Interviewer: The target is Centromere protein V from Cocoseae, possibly just one domain of it: MKRGWLYPIKPISSSRFVSNSSLLRMSVETVIHNGGCHCKRVRWQAEAPPSVVGCTCNCSNCSMRGSTHFVVPNDKFKLMEESEQFLTTYTFGTHSAKHIFCKVCGITSFYKQRGNPDGVAIVISCVDPGTLKHYEIKYFDGKGLLKI

The starting nanobody, numbered sequentially along its chain, is: QVQLVESGGGSVQAGGSLRLSCAASGTDVTIYAMGWFRQAPGKEREGVAALDLLYGRTYYADSVKGRFTVSLDNAKNTVYLQMNSLKPEDTALYYCAATSRYFYYELRASDFDYWGQGTQVTVSA

Here is the predicted structure of the unmutated complex.
């Protein structure tokens, strides 16, 4: 049986937003970051630069999960089709926040943020080695954003 | 190092139009996004518009949606802000900003690493 992706993943063409100055680059290269949960039943791809700014939120759920993430647009994230059956969802508060995790190993490797419907949060520690060359961390105070 | 030079500011009557320009130059820096911010007297600096150079997406503050358009001339390393249907409350010092860090978040001044000197826009009633 052939495994498939829910959506095709294609690299961004190098001709998009090309800078014509050797001193300044107004276009950027991206890579495909592969990743998923610990047991590898949940697998995905995310297109992003090799260097990103990660975010850490100090809300009660994020603190307990210990996660740092970066965000990609929805159309730059592709979930392996067979992975969907292993996802389960936890909701809390007003039930508008949804945390997705592998039902077998319990790992949240990606999720949807409240208030960011156009993006997918990628858990940095769940990115496979080799493509993410650098990240820096930006801290957000999430305690005032959600009543839990 | 990135240098940003704004131009195109001036005075206009309400309902008029202006086009701001931001010429970018520098060495060995990749720019992931450029944006426009403004500061009116007695007010905090606020985000106006941004262009994500990585994914080609544009973002606008609610107060300017449908009136302002951000665009890029890649051959000139220049970002434009076309401002139509100007209102007196658009009066402000307008700054061009750029970031060499990848992010995919709301417009925030703290996310931008490089700033121009600003260009004044004055809209009279």
């Amino acid at each position: 049986m052939k495994r498939g992706w829910l959506y095709p993943i294609k690299p961004i063409s190098s001709s998009r937003f090309v800078s014509n100055s050797s001193l300044l680059r107004m276009s950027v290269e991206t890579v495909i970051h592969n990743g998923g949960c610990h047991c590898k039943r949940v697998r995905w791809q995310a297109e992003a630069p090799p260097s990103v700014v990660g975010c850490t939120c100090n809300c009660s759920n994020c603190s307990m999960r210990g996660s740092t993430h970066f965000v990609v647009p929805n159309d730059k994230f592709k979930l392996m089709e067979e992975s969907e059956q292993f996802l389960t969802t936890y909701t809390f508060g007003t039930h508008s926040a949804k945390h997705i995790f592998c039902k077998v190993c319990g790992i949240t490797s990606f999720y949807k943020q409240r208030g960011n419907p156009d993006g997918v949060a990628i858990v940095i520690s769940c990115v496979d080695p080799g493509t993410l060359k650098h990240y820096e961390i930006k801290y957000f105070d999430g305690k005032g954003l959600l009543k839990i | 190092q990135v240098q940003l030079v704004e131009s195109g500011g001036g005075s206009v009557q309400a309902g008029g139009s202006l086009r701001l320009s931001c010429a970018a130059s520098g060495t060995d820096v990749t720019i992931y996004a450029m944006g426009w911010f403004r500061q009116a007297p007695g007010k905090e600096r606020e985000g106006v518009a941004a262009l994500d150079l990585l994914y080609g997406r544009t973002y606008y503050a609610d107060s300017v949606k449908g009136r302002f358009t951000v665009s890029l001339d890649n051959a000139k390393n220049t970002v434009y802000l076309q401002m139509n249907s100007l209102k007196p409350e658009d009066t402000a010092l307008y700054y061009c900003a750029a970031t060499s860090r990848y992010f995919y978040y709301e417009l925030r001044a703290s996310d931008f690493d490089y700033w121009g000197q600003g260009t004044q826009v004055t809209v009279s009633a």

Designer: Every structure and binding outcome here is a computer prediction, not a measurement.

Interviewer: What does T27L do in the binder's CDR1?

Designer: T27 only grazes target L23. The variant comes out behind in the prediction, with no reliable pose. Leucine may be too bulky here.

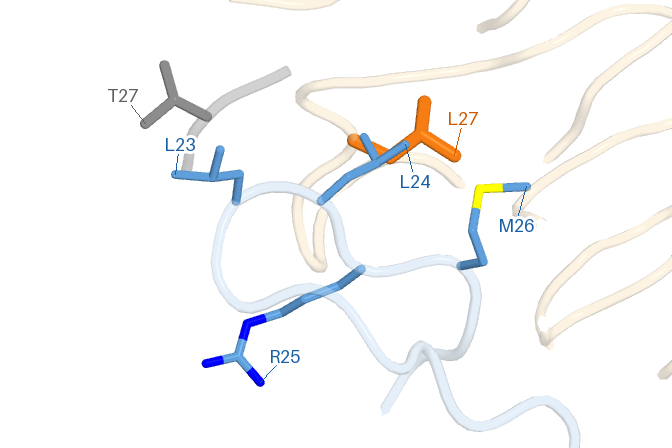
T27L beside target L23 to M26, with the old side chain gray, the new one orange and target residues blue. Only one of the repeated predictions is pictured each time, with dashes for its possible hydrogen bonds; the text goes by what most predictions agree on, which may be fewer bonds.

Interviewer: And T27A+R101K?

Designer: Binder T27 brushes target L23, while R101 in CDR3 rests on target V53. Computed binding goes up, so this becomes the parent sequence. A27 lightly touches target L23 and L24, and K101 forms a salt bridge with target E136. That charge pair could explain the gain, though neither edit is tested alone.

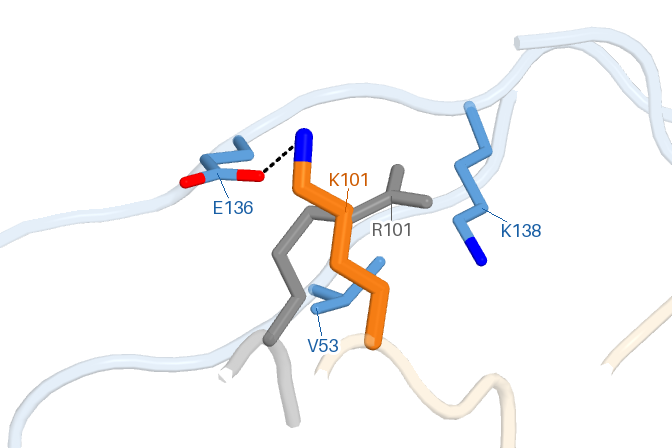
R101K with target V53, E136 and K138.

Interviewer: What about Y32E+F103I?

Designer: Binder Y32 in CDR1 sits against target V28, and F103 in CDR3 against target C55 and V71. The pair is predicted to be very harmful, leaving no dependable pose. Burying a charge against valine could be costly, but two rings disappear at once, so the cause is uncertain.

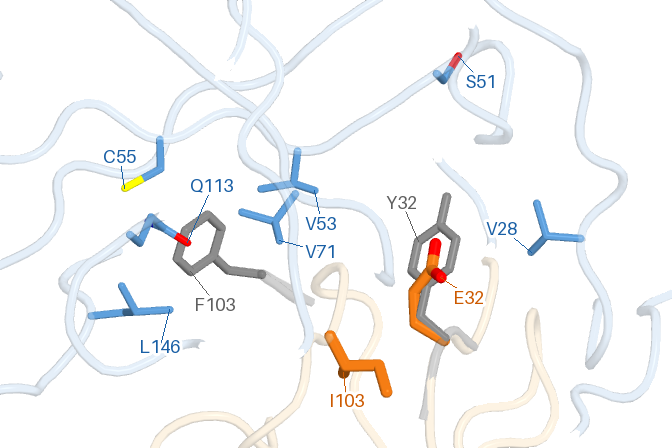
Y32E+F103I near target V28, C55 and V71.

Interviewer: How does Y32M fare?

Designer: It replaces the binder ring lying on target V28. Computed binding drops sharply, and no convincing pose emerges. Methionine is hydrophobic too, so the ring's flat, rigid shape probably matters.

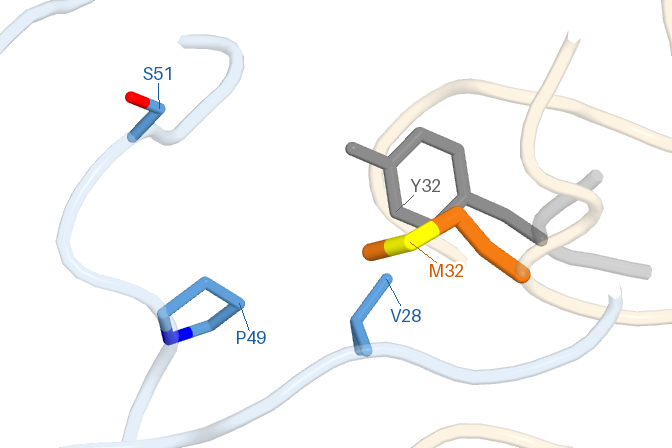
Y32M with target V28, P49 and S51.

Interviewer: What happens with Y55S in CDR2?

Designer: Binder Y55 hydrogen bonds to the backbone of target E47 and leans on P73 and K76. The variant falls far behind in the prediction, without a trustworthy pose. Serine keeps a hydroxyl but presumably cannot cover the proline and lysine as a ring does.

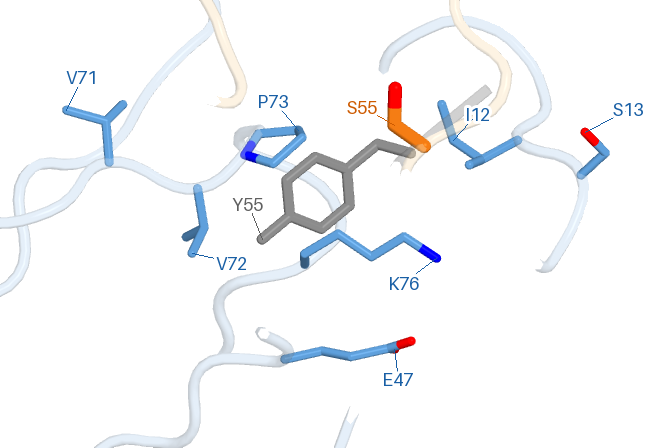
Y55S near target E47, P73 and K76.

Interviewer: And Y55R+Y104F?

Designer: Binder Y55 has those same contacts, and Y104 in CDR3 lies across target V71, V72 and P73. Computed binding goes down steeply, and the pose is unresolved. Arginine might be repelled by target K76, or Y104's hydroxyl might be missed; this variant cannot separate the two.

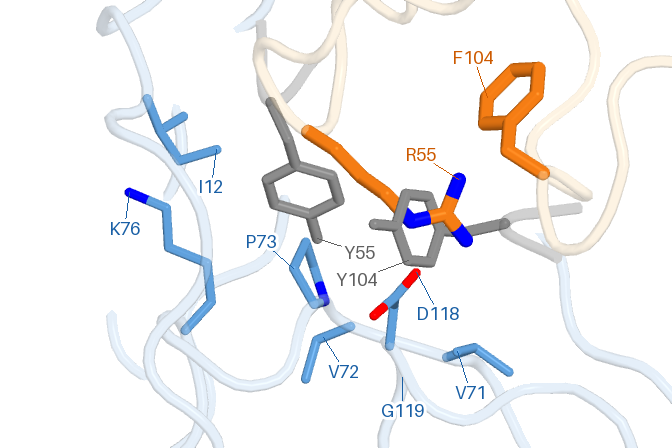
Y55R+Y104F near target V71, P73, K76 and D118.

Interviewer: What comes of F103V+D111S, both in CDR3?

Designer: Binder F103 contacts target C55 and V71, while D111 has no consistent partner in this parent. The pair is predicted to be harmless but brings no real gain, so the parent sequence stays. V103 settles on target V53, and S111 skims F140. Apparently a ring is not essential at 103.

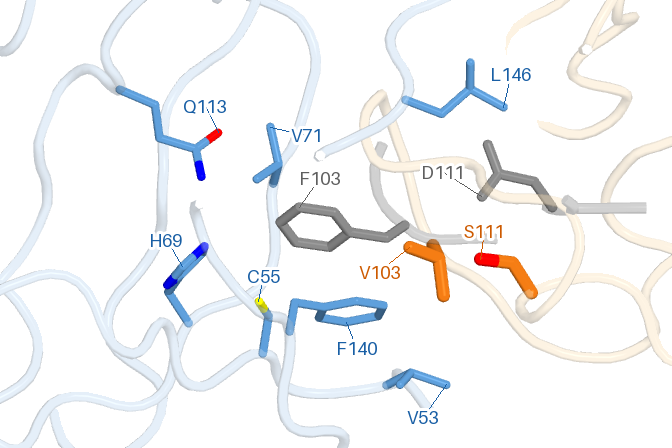
F103V+D111S with target V53, C55, V71 and F140.

Interviewer: How about Y32E+G56R?

Designer: Binder Y32 rests on target V28, and G56 in CDR2 just reaches target I12. This comes out far behind in the prediction, with no credible pose. Both variants carrying Y32E fare badly, which suggests glutamate suits this nonpolar spot poorly, though arginine could also crowd position 56.

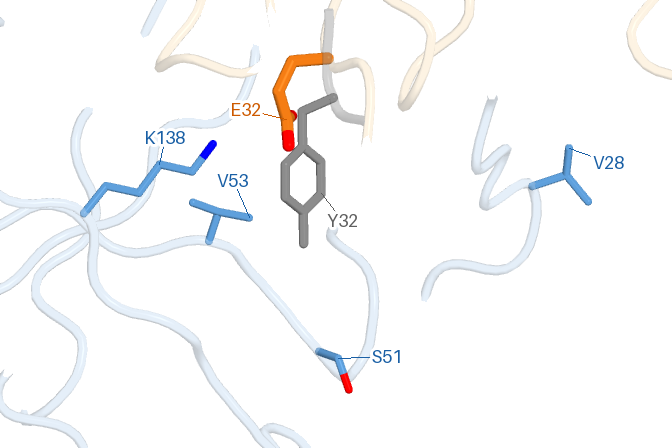
Y32E near target V28, S51 and V53.

Interviewer: What does L54V do?

Designer: Binder L54 in CDR2 nestles against target V28 and P49. Computed binding rises substantially, making this the parent sequence. V54 keeps both partners. Elsewhere, binder D28 gains a salt bridge with target R25, binder N74 hydrogen bonds to the backbone of target M26, and binder F103 meets target K138. The shorter side chain may let neighboring loops seat better.

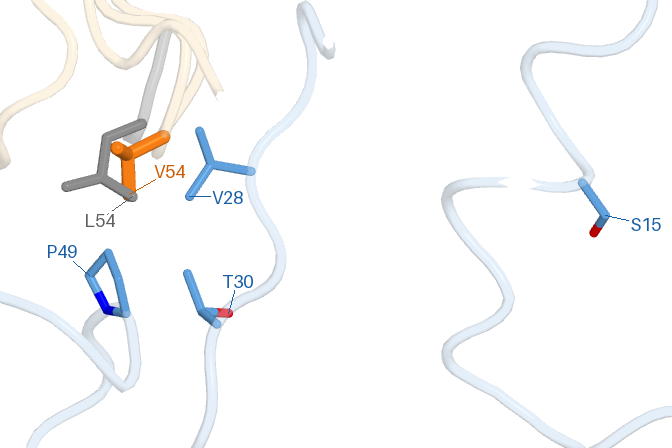
L54V with target V28, T30 and P49.

Interviewer: And Y32M+Y55F?

Designer: Binder Y32 now covers target V28 and P49; Y55 still bonds to target E47's backbone and touches P73 and K76. The combination is predicted to be harmful and is dropped. M32 and F55 keep those neighbors, and binder N77 reaches target L24, but the hydrogen bonds from 55 and N74 vanish, along with D28's salt bridge. Y32M is the likelier culprit, given its earlier result alone.

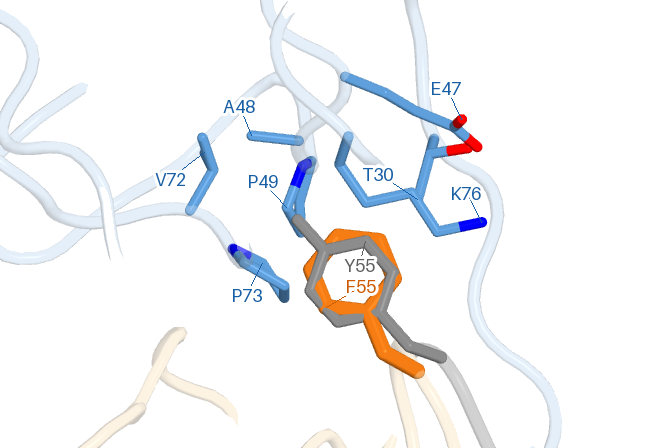
Y55F with target E47, P73 and K76.

Interviewer: What about Y55V+Y105E?

Designer: Binder Y55 lies by target E47, P73 and K76, and Y105 in CDR3 against target V71, F140 and I148. Computed binding plunges, and no pose is well supported. Valine may be too short, and glutamate is an unlikely match for three hydrophobic partners; either could be responsible.

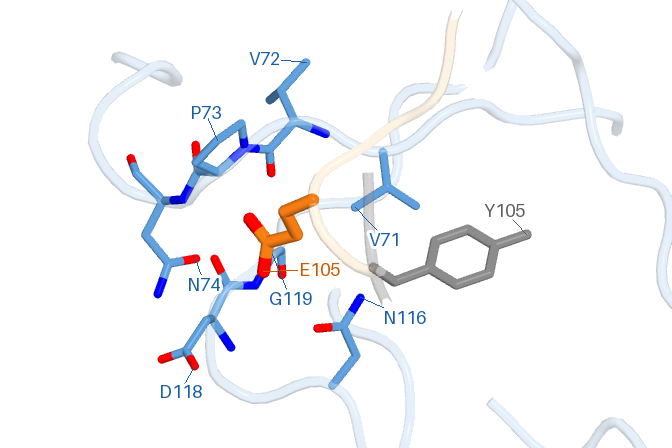
Y105E near target V71, P73 and D118.

Interviewer: How does I31L+Y32S fare in CDR1?

Designer: Binder I31 touches target L24 and M26 and pairs backbones with R25, while Y32 covers target V28 and P49. The variant lands far behind in the prediction. The pose shifts: L31 keeps its other contacts but loses target M26, S32 scarcely reaches target V28, and binder D28 and T30 lose their bonds to target R25. Thinner hydrophobic packing plausibly loosens the loop.

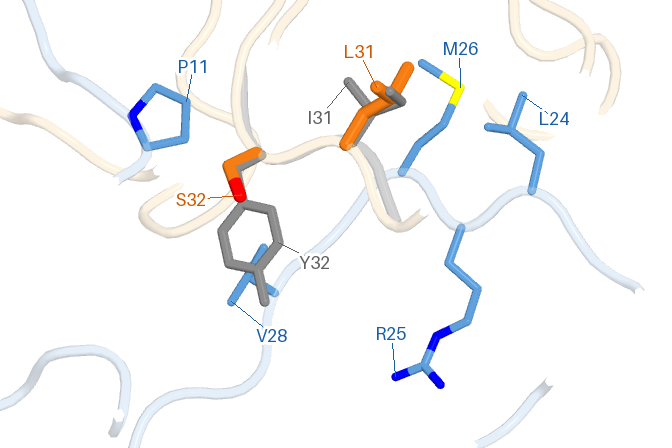
I31L+Y32S with target L24, R25, M26 and V28.

Interviewer: And D28T+Y102L?

Designer: Binder D28 in CDR1 forms the salt bridge with target R25. Y102 in CDR3 rests on target P49 and V52 and hydrogen bonds to V71's backbone. Computed binding goes down, so the parent sequence stands. In a shifted pose, T28 only brushes target S22 and L23, and L102 retains just V52. Each edit removes a polar contact, and either loss might matter.

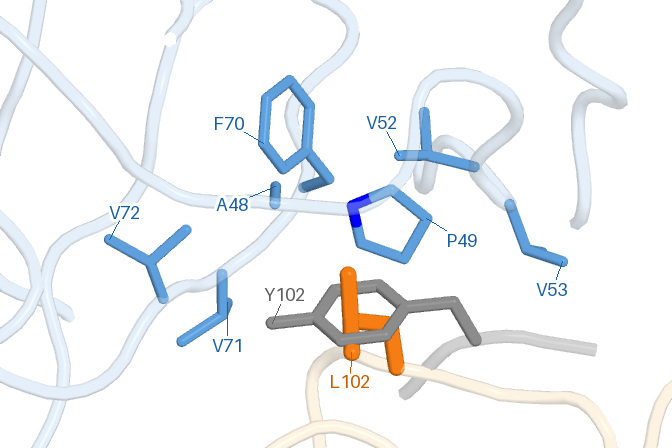
Y102L with target P49, V52 and V71.

Interviewer: What happens with Y55F+E106L?

Designer: Binder Y55 bonds to target E47's backbone and leans on P73 and K76; E106 in CDR3 has no stable target contact. This comes out ahead in the prediction and becomes the parent sequence. F55 lies against target T30, E47, P73 and K76, while L106 still has no regular partner. Binder Y104 gains target N116 and G119, plus a hydrogen bond to D118's backbone. The gain comes despite binder D28 and R57 losing salt bridges to target R25 and D75. The ring at 55 seems more important than its hydroxyl, but neither edit can take sole credit.

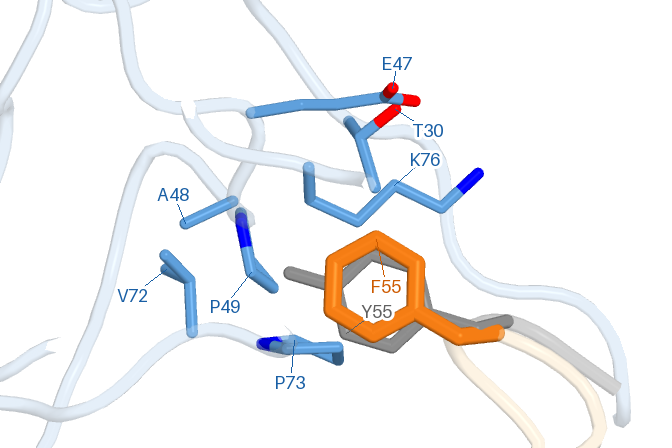
Y55F with target T30, E47, P73 and K76.

Interviewer: And Y104I?

Designer: Binder Y104 spans target V71, V72, P73, N116 and G119, with that bond to D118. The edit is predicted to be harmful and is not kept. I104 reaches only target V71, and a new backbone bond between binder V29 and target L23 evidently fails to compensate. Isoleucine probably lacks the reach, and it has no hydroxyl.

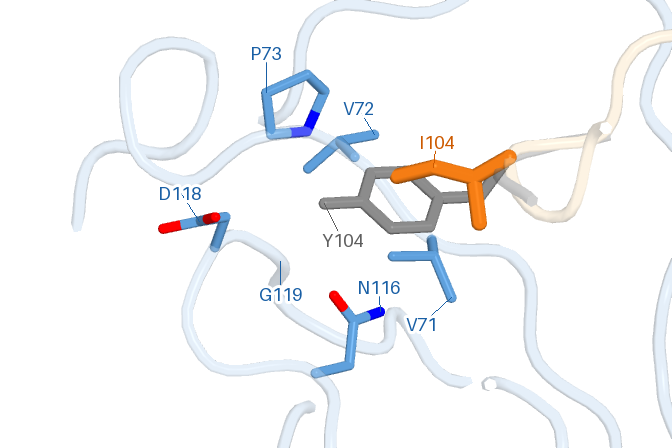
Y104I with target V71, P73, N116 and D118.

Interviewer: Which design is best overall?

Designer: The one carrying T27A+L54V+Y55F+R101K+E106L, far ahead of the start in predicted binding and with a confidently modelled interface: QVQLVESGGGSVQAGGSLRLSCAASGADVTIYAMGWFRQAPGKEREGVAALDLVFGRTYYADSVKGRFTVSLDNAKNTVYLQMNSLKPEDTALYYCAATSKYFYYLLRASDFDYWGQGTQVTVSA

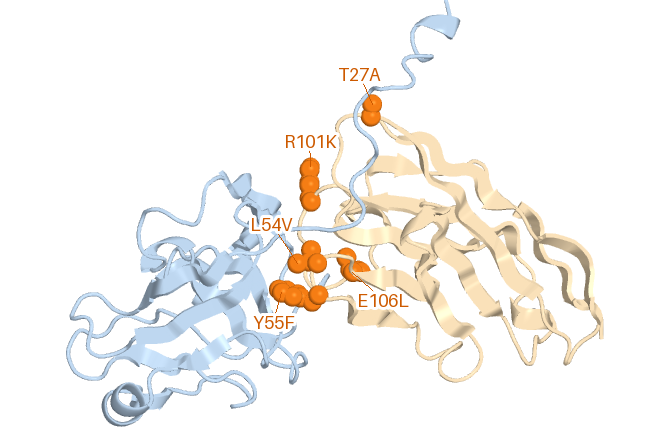
The final complex, with the target pale blue, the binder pale orange and the changed side chains as orange spheres.

Interviewer: What does this target want from a binder?

Designer: The predictions favor hydrophobic packing supported by backbone hydrogen bonds. Binder V29 and I31 pair with target R25's backbone, while I31, M34 and L53 gather around target M26. Target V28 and P49 suit tyrosine at binder position 32 and compact valine at 54, the clearest single gain. Target P73 and K76 favor an aromatic ring at 55.

In CDR3, the predictions favor tyrosines at 102 and 104, which both pack and bond to the target's backbone, and are consistent with lysine at 101 facing target E136. Binder D111 pairs with target K138 in the final model, though it and F103 appear replaceable in an earlier parent. They argue against leucine at 27, giving up the rings at 32, 55 or 104, and, less certainly, placing charges against hydrophobic patches.